Researcher: The target is a porin family protein from Chlorobiaceae: MIFPLLAAACFSMPVLAHASSNPYVSVSGGPGLMTNSTVNNASGWATYKTGYLINAAVGLKTDYARIEAEVGYHNNNLDTWGPAPAISGSSISMWTFMANGYIDYTIKDLEIAPYLMAGLGLAAVQGNDTSTTKNDSVLAWQLGAGISFKASEKVSIDLGYRYFAAGDAKLDADTFSISSHNIIAGIRYEL

The starting binder is a nanobody, numbered sequentially along its chain: QVQLVESGGGLVQAGGSLRLSCAASGFTGNIIFLRWYRQAPGKEREWVAAIEYDSGTTYYADSVKGRFTISRDNAKNTVYLQMNSLKPEDTAVYYCNVMAEDPSGYSVDYWGQGTQVTVSA

Computed backbone of the complex, before any changes:
Amino acid sequence: MIFPLLAAACFSMPVLAHASSNPYVSVSGGPGLMTNSTVNNASGWATYKTGYLINAAVGLKTDYARIEAEVGYHNNNLDTWGPAPAISGSSISMWTFMANGYIDYTIKDLEIAPYLMAGLGLAAVQGNDTSTTKNDSVLAWQLGAGISFKASEKVSIDLGYRYFAAGDAKLDADTFSISSHNIIAGIRYEL
Amino acid sequence: QVQLVESGGGLVQAGGSLRLSCAASGFTGNIIFLRWYRQAPGKEREWVAAIEYDSGTTYYADSVKGRFTISRDNAKNTVYLQMNSLKPEDTAVYYCNVMAEDPSGYSVDYWGQGTQVTVSA
């Protein structure tokens, strides 16, 4: 029920639709620092190496807000499984499909705008090893904060931090907890 | 402050036995594993054995299964590695390790200074 929250924030859609809005596209990415997973109630059972994420998004921007649809890809190789090094080539990867909202705080006379963001969506989680690939789709959410720099009339550069979390993924017989601290750098182009 | 002190290393002939001890002090936090690692000259540090802090379940690298036994004495805060049927390829510095999980959900490893084990042909 995402739309009633946005519609409640938008309340009377005709009133919000009269606000000036600019469509944009963006690409972004950076390192992903996946936290240890609890596997089948065993804390710290899966640990990860630093990974990466890459996102593409389309959205609408007003003076203080952005709403966007985002597709992302995250990948983290496993570091350990239980007490031992993980099997070489083992990884967790995700395709994410997120609806994000941003609040941009425009500071007069400055080319910078701090922002806060939140998103909801789905994560299609893949567990990979040398012989098999296992999949599950789970609800996902994220919260973030950062700074937007206006580089030109149509180009902005976003830098930020996001905390990403998903529901527990069932990969075959195992249940994994999923969360990550992500650092994001991106380019946003107003259409 | 967590401190891990290994002892029991030395020189032994192939086929012999040694028992390593790791005295631990200053533990705080959520301990997950107590482990032994080893590092031979010119090689990377490798995992040897582990025991789960809560359950006591033991795990071994394939190269030492059936020859080495990890155990612990919680009353003395001590972890042991009984090494039997030693081979020259077991020659290494042996390290005690504690893996804990911090509140942010990441691993924190605590390491001893190591004890030398040398197995002569």

Where do they meet?

Modeller: The binder's CDR3 lies along target residues L33 to N36 and H181. Its CDR1, CDR2 and framework face the target loops around W45 and P83. All structures and binding effects here come from computation rather than measurement. Each design is compared with the parent, the best one so far.

Researcher: Is Y106P, in CDR3, bad news for binding?

Modeller: Yes, the prediction is very bad news. Y106 lies against target L33, M34, T35 and H181 and hydrogen-bonds to the L33 backbone. With proline, no reliable binding position emerges. Its small ring covers less surface and restricts the backbone, which may distort the loop.

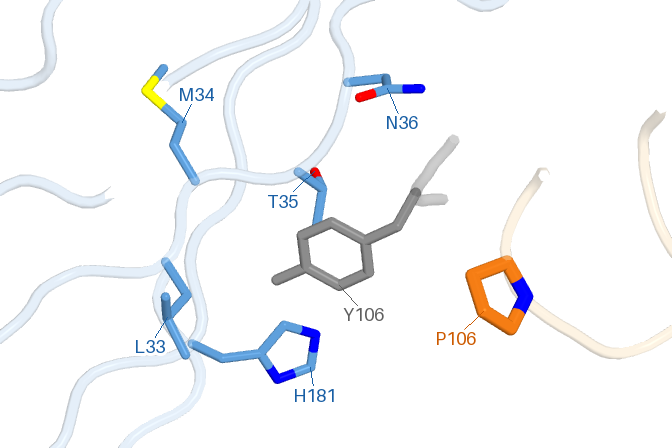
Y106P overlaid on the parent's pose near target L33 to N36 and H181, with the old side chain gray, the new one orange and the target blue. Dashes in these pictures mark polar contacts in a single prediction; the discussion ignores those that don't recur across predictions.

Researcher: Is binding diminished with F33M and E101T?

Modeller: Yes, predicted binding falls sharply. F33 in CDR1 rests against target W45, G82 and P83, while E101 in CDR3 hydrogen-bonds to target N36. The variant has no dependable pose. Losing the flat ring or the glutamate's reach could be responsible.

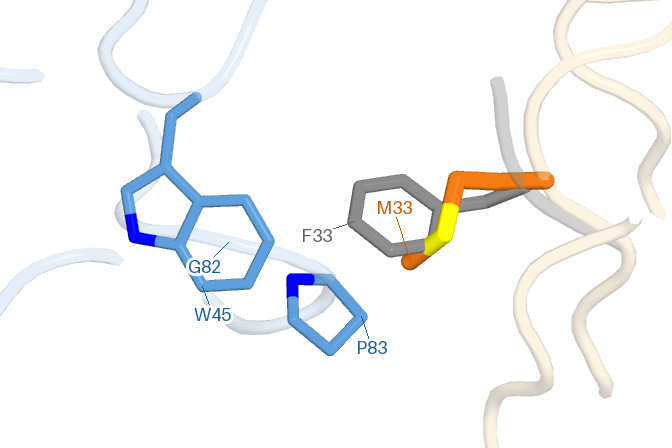
F33M overlaid on the parent's pose beside target W45, G82 and P83.

Researcher: Where does R35G with Y59W stand relative to the parent?

Modeller: Far behind, as modelled. R35 in CDR1 touches target P83 and hydrogen-bonds to its backbone, and Y59 in CDR2 meets target W45 and P83. Glycine removes a side chain while tryptophan adds bulk. The complex becomes uncertain, and their effects cannot be separated.

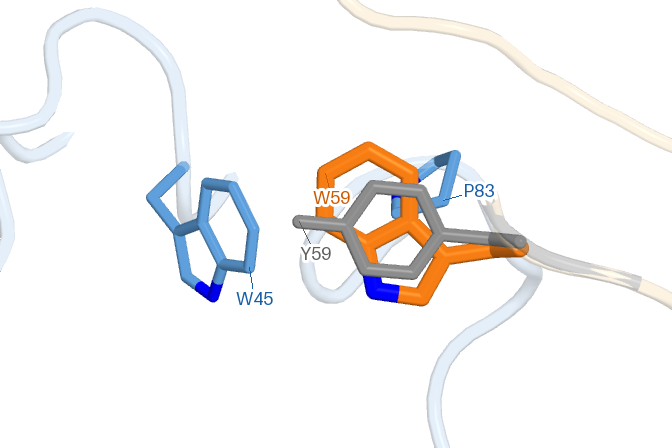
Y59W overlaid on the parent's pose beside target W45 and P83.

Researcher: Is S104T with S107Y, both in CDR3, bad news?

Modeller: Yes, it is expected to bind far worse. S104 only grazes target T35 and H181, while S107 hydrogen-bonds to target N36. No convincing arrangement survives. Tyrosine is the bigger change and may crowd the site, though it is not tested alone.

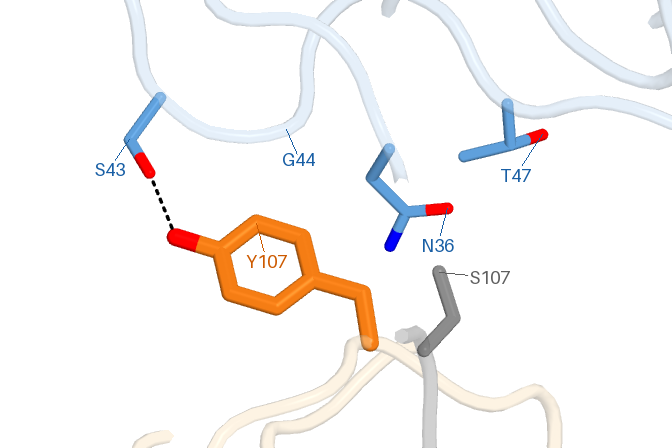
S107Y with target N36, S43, G44 and T47.

Researcher: Does F33Y alone diminish binding?

Modeller: Yes, greatly, in the prediction. It adds just a hydroxyl to the ring facing target W45, G82 and P83, yet the binder cannot be placed reliably. That patch may lack room or a partner for a polar group.

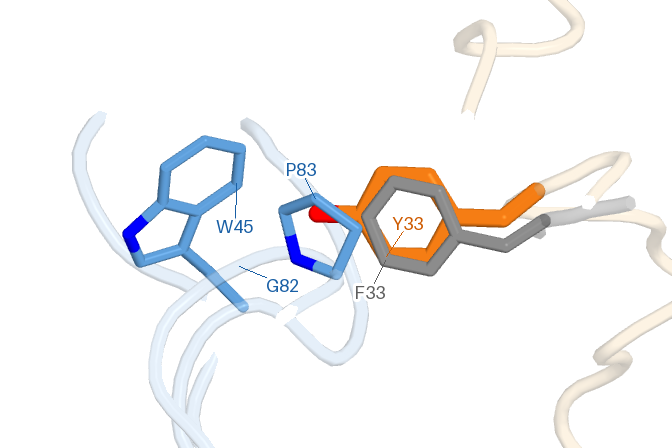
F33Y with target W45, G82 and P83.

Researcher: And where does F33H stand?

Modeller: Far behind in computed binding, again without a trustworthy pose. Histidine is aromatic but smaller and more polar. Together with tyrosine, it suggests that target W45 and P83 prefer a nonpolar ring.

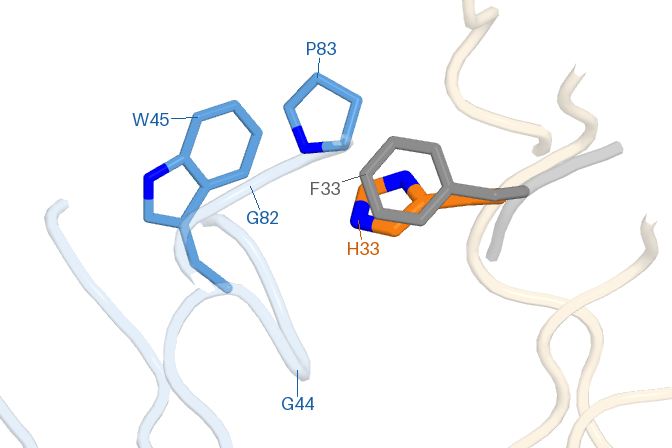
F33H with target G44, W45, G82 and P83.

Researcher: Is Y106L bad news?

Modeller: No, it is predicted to be good news, and this design becomes the parent. Leucine keeps contact with target L33, T35 and H181, giving up M34 and the hydrogen bond to L33. Elsewhere, binder M99 meets target T47, E101 settles against N36, and S104 gains a backbone hydrogen bond to H181, although R35 eases away from P83. A compact hydrophobic side chain may let CDR3 seat better. Losing tyrosine's hydrogen bond therefore seems unlikely to explain the proline result.

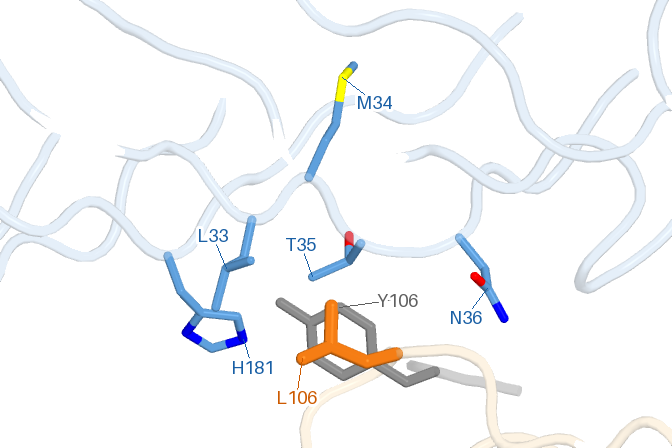
Y106L with target L33 to N36 and H181.

Researcher: Is binding diminished with R35N and S104Y?

Modeller: No, predicted binding is about the same, and the parent stays. Asparagine only brushes target P83, losing arginine's hydrogen bond. Tyrosine keeps serine's contact and backbone hydrogen bond with target H181. The replacements may both be neutral or may cancel out.

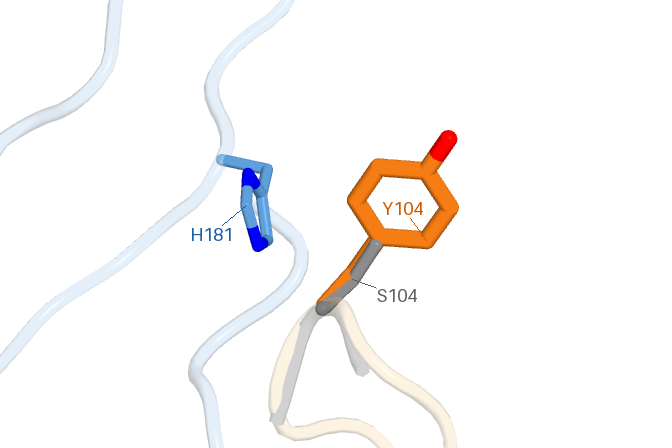
S104Y beside target H181.

Researcher: Where does S104Y stand when combined with I32L and T58P?

Modeller: Ahead in the prediction, so all three carry forward. Y104 holds target H181 as serine did. L32 in CDR1 skims target S43 and G44, like isoleucine, and now N36 too. Position 58 in CDR2 has no lasting target contact either way. Binder M99 loosens from target T47, and S107 loses a hydrogen bond to N36, though its backbone still bonds there. The contacts do not explain the gain.

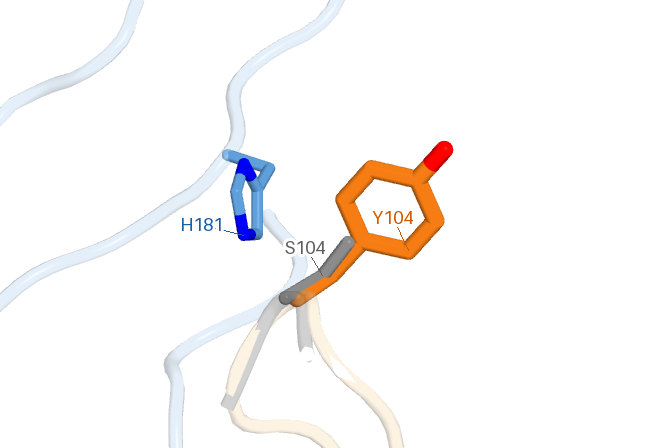
S104Y next to target H181.

Researcher: Are R35V, Y104Q and S107N together bad news?

Modeller: Yes, modelled binding is much weaker. Valine loses arginine's hydrogen bond to target P83. Q104 keeps the contacts with target H181, and N107 those with N36 and T47. The visible loss is at binder position 35, but the R35N design loses that bond without falling behind, so the cause is unclear.

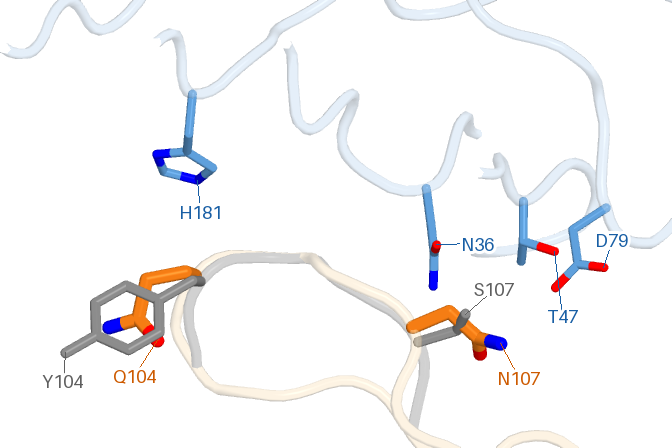
S107N and Y104Q with target N36, T47, D79 and H181.

Researcher: Do E101D and Y104E diminish binding?

Modeller: Yes, the computed drop is large. The shorter aspartate still hydrogen-bonds to target N36 but no longer lies snugly against it. E104 retains the contacts with target H181. Poorer reach or the added negative charge could be the cost.

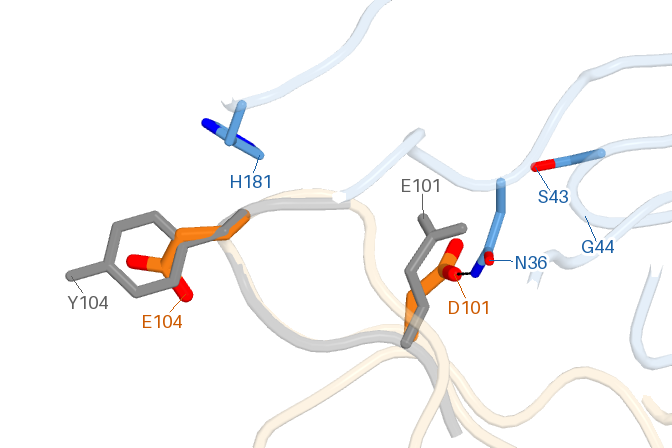
Y104E and E101D with target N36, S43, G44 and H181.

Researcher: Where does G29D with M99L stand?

Modeller: Ahead in predicted binding, making it the new parent. Position 29 in CDR1 stays clear of the target. In CDR3, methionine lightly touches target G44, T47, T80 and G82, and leucine only T47 and T80. Binder L32 now rests against target G44, while R35 loses its hydrogen bond to P83. The benefit may be an indirect shift of the loops, and neither replacement can be credited alone.

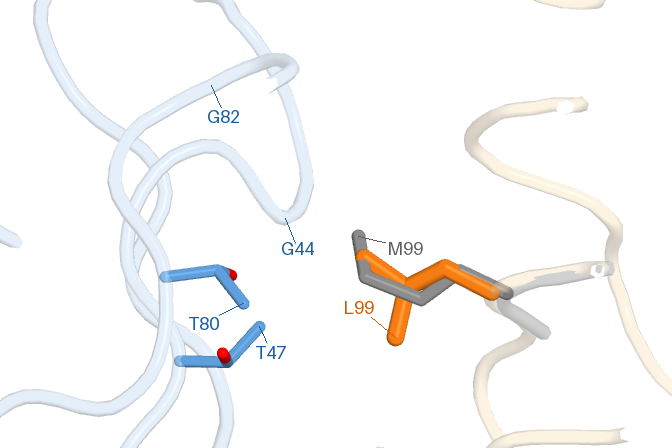
M99L with target G44, T47, T80 and G82.

Researcher: Is Y104T bad news?

Modeller: Neither good nor bad, by prediction, and Y104 stays. Threonine loses the close fit against target H181 but keeps the backbone hydrogen bond, suggesting that the ring adds little.

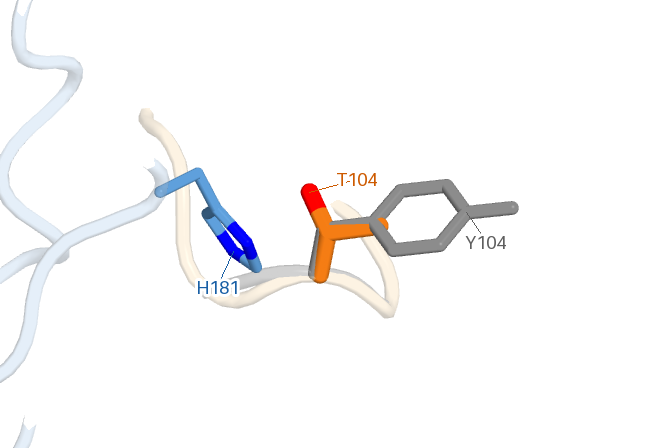
Y104T beside target H181.

Researcher: Is binding diminished with A50L, G105F and D109H?

Modeller: Yes, severely, as computed. A50 in CDR2 sits against target P83. In CDR3, G105 pairs backbone to backbone with target N36, and D109 lies near the like-charged target D79. The variant finds no credible pose. Histidine might ease that repulsion, but bulk at either small residue could outweigh the relief.

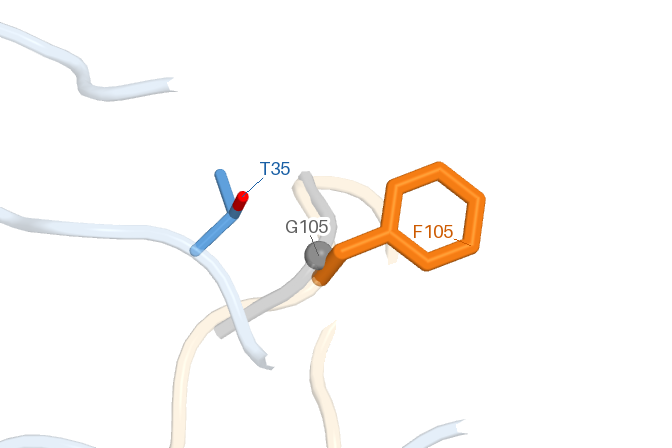
G105F beside target T35.

Researcher: Where does L32Q with Y59L stand?

Modeller: Far behind, in the model. Glutamine only skims target S43 and G44, where leucine fits against G44. L59 still meets target P83. In the framework, Y37 loses target P85 and W47 loses its hydrogen bond to the P83 backbone. Binder R35 regains its bond to P83, and S107 trades its backbone bond to N36 for another. The binder seems to shift, loosening its framework grip.

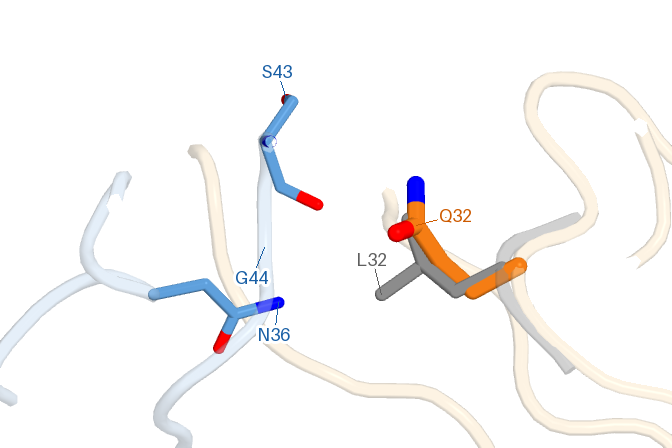
L32Q with target N36, S43 and G44.

Researcher: Is R35Y bad news?

Modeller: Yes, predicted binding is far worse. Arginine is only lightly touching target T80 and P83 in this parent, whereas tyrosine presses against P83. The contacts do not explain the drop, and a closer contact need not mean a better design.

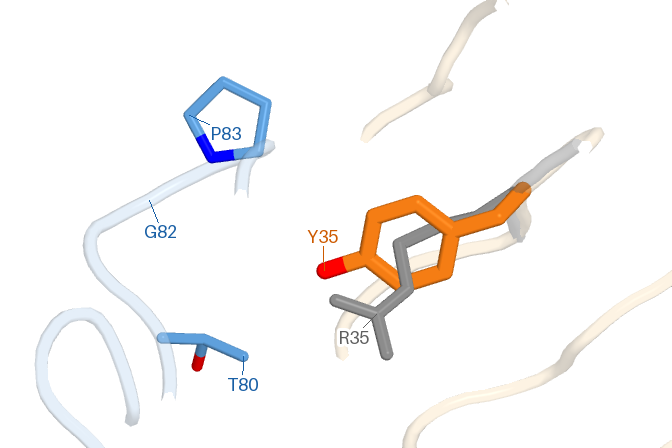
R35Y with target T80, G82 and P83.

Researcher: Do F33L and R35K diminish binding?

Modeller: Yes, the expected loss is large. The binder's new leucine misses target W45 and only grazes G82 and P83. Lysine, like arginine, makes glancing contacts around target T80 and P83, and binder L32 slips from G44. This fits a need for phenylalanine's broad face, though lysine may contribute.

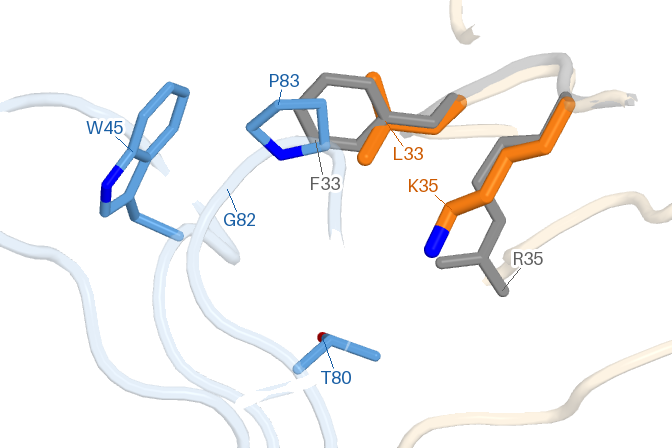
F33L and R35K with target W45, T80, G82 and P83.

Researcher: Where do A50N, Y104R and G105A leave the design?

Modeller: Far behind in the prediction, with no secure placement. The parent's residues meet target P83, H181 and N36, respectively. Both designs that enlarge A50 and G105 lose their pose, hinting at tight space, but neither position is isolated and arginine also adds charge.

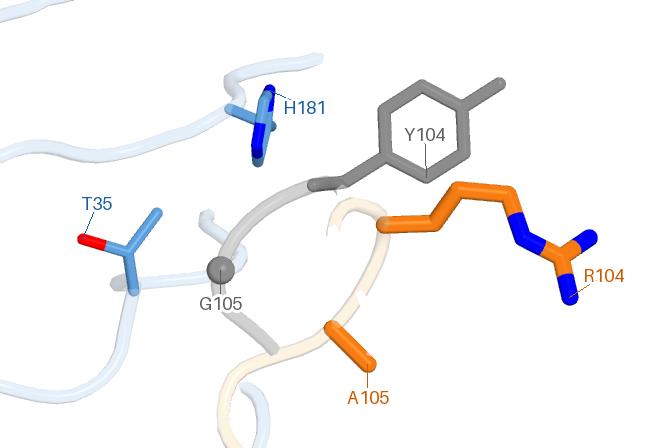
G105A and Y104R overlaid on the parent's pose beside target T35 and H181.

Researcher: Which design is best overall?

Modeller: The one carrying G29D, I32L, T58P, M99L, S104Y and Y106L. It is predicted to bind far better than the start, with moderate confidence in the interface. Its sequence is: QVQLVESGGGLVQAGGSLRLSCAASGFTDNILFLRWYRQAPGKEREWVAAIEYDSGTPYYADSVKGRFTISRDNAKNTVYLQMNSLKPEDTAVYYCNVLAEDPYGLSVDYWGQGTQVTVSA

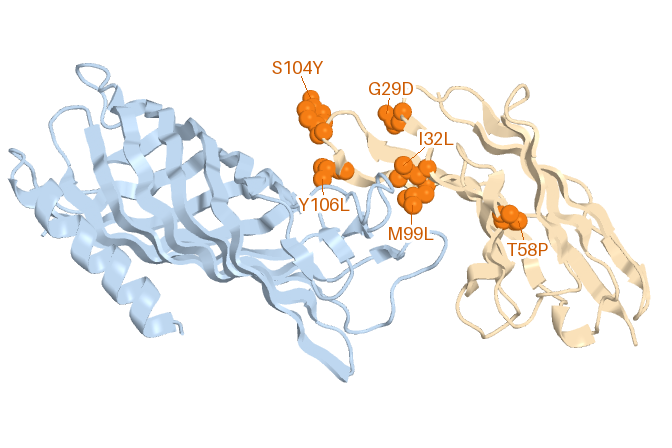
The final complex, with the target pale blue, the binder pale orange and side chains that differ from the start as orange spheres.

Researcher: What does this target want from a binder?

Modeller: The predictions favor nonpolar surface around the target's W45 and P83 loops. Binder F33 covers W45, G82 and P83, with L32 against G44, A50 and Y59 against P83, and framework W47 and Y37 extending the grip to P85.

Along CDR3, they favor leucine at 106 against target L33, T35 and H181, with hydrogen bonds to N36 from E101 and the backbones of G105 and S107. Position 104 bonds to target H181 through its backbone and accepts tyrosine or threonine about equally.

They disfavor polar rings at binder position 33, proline at 106 and tyrosine at 35. Less certainly, since these replacements come in combinations, they argue against enlarging A50, G105 or S107, shortening E101, or replacing Y59.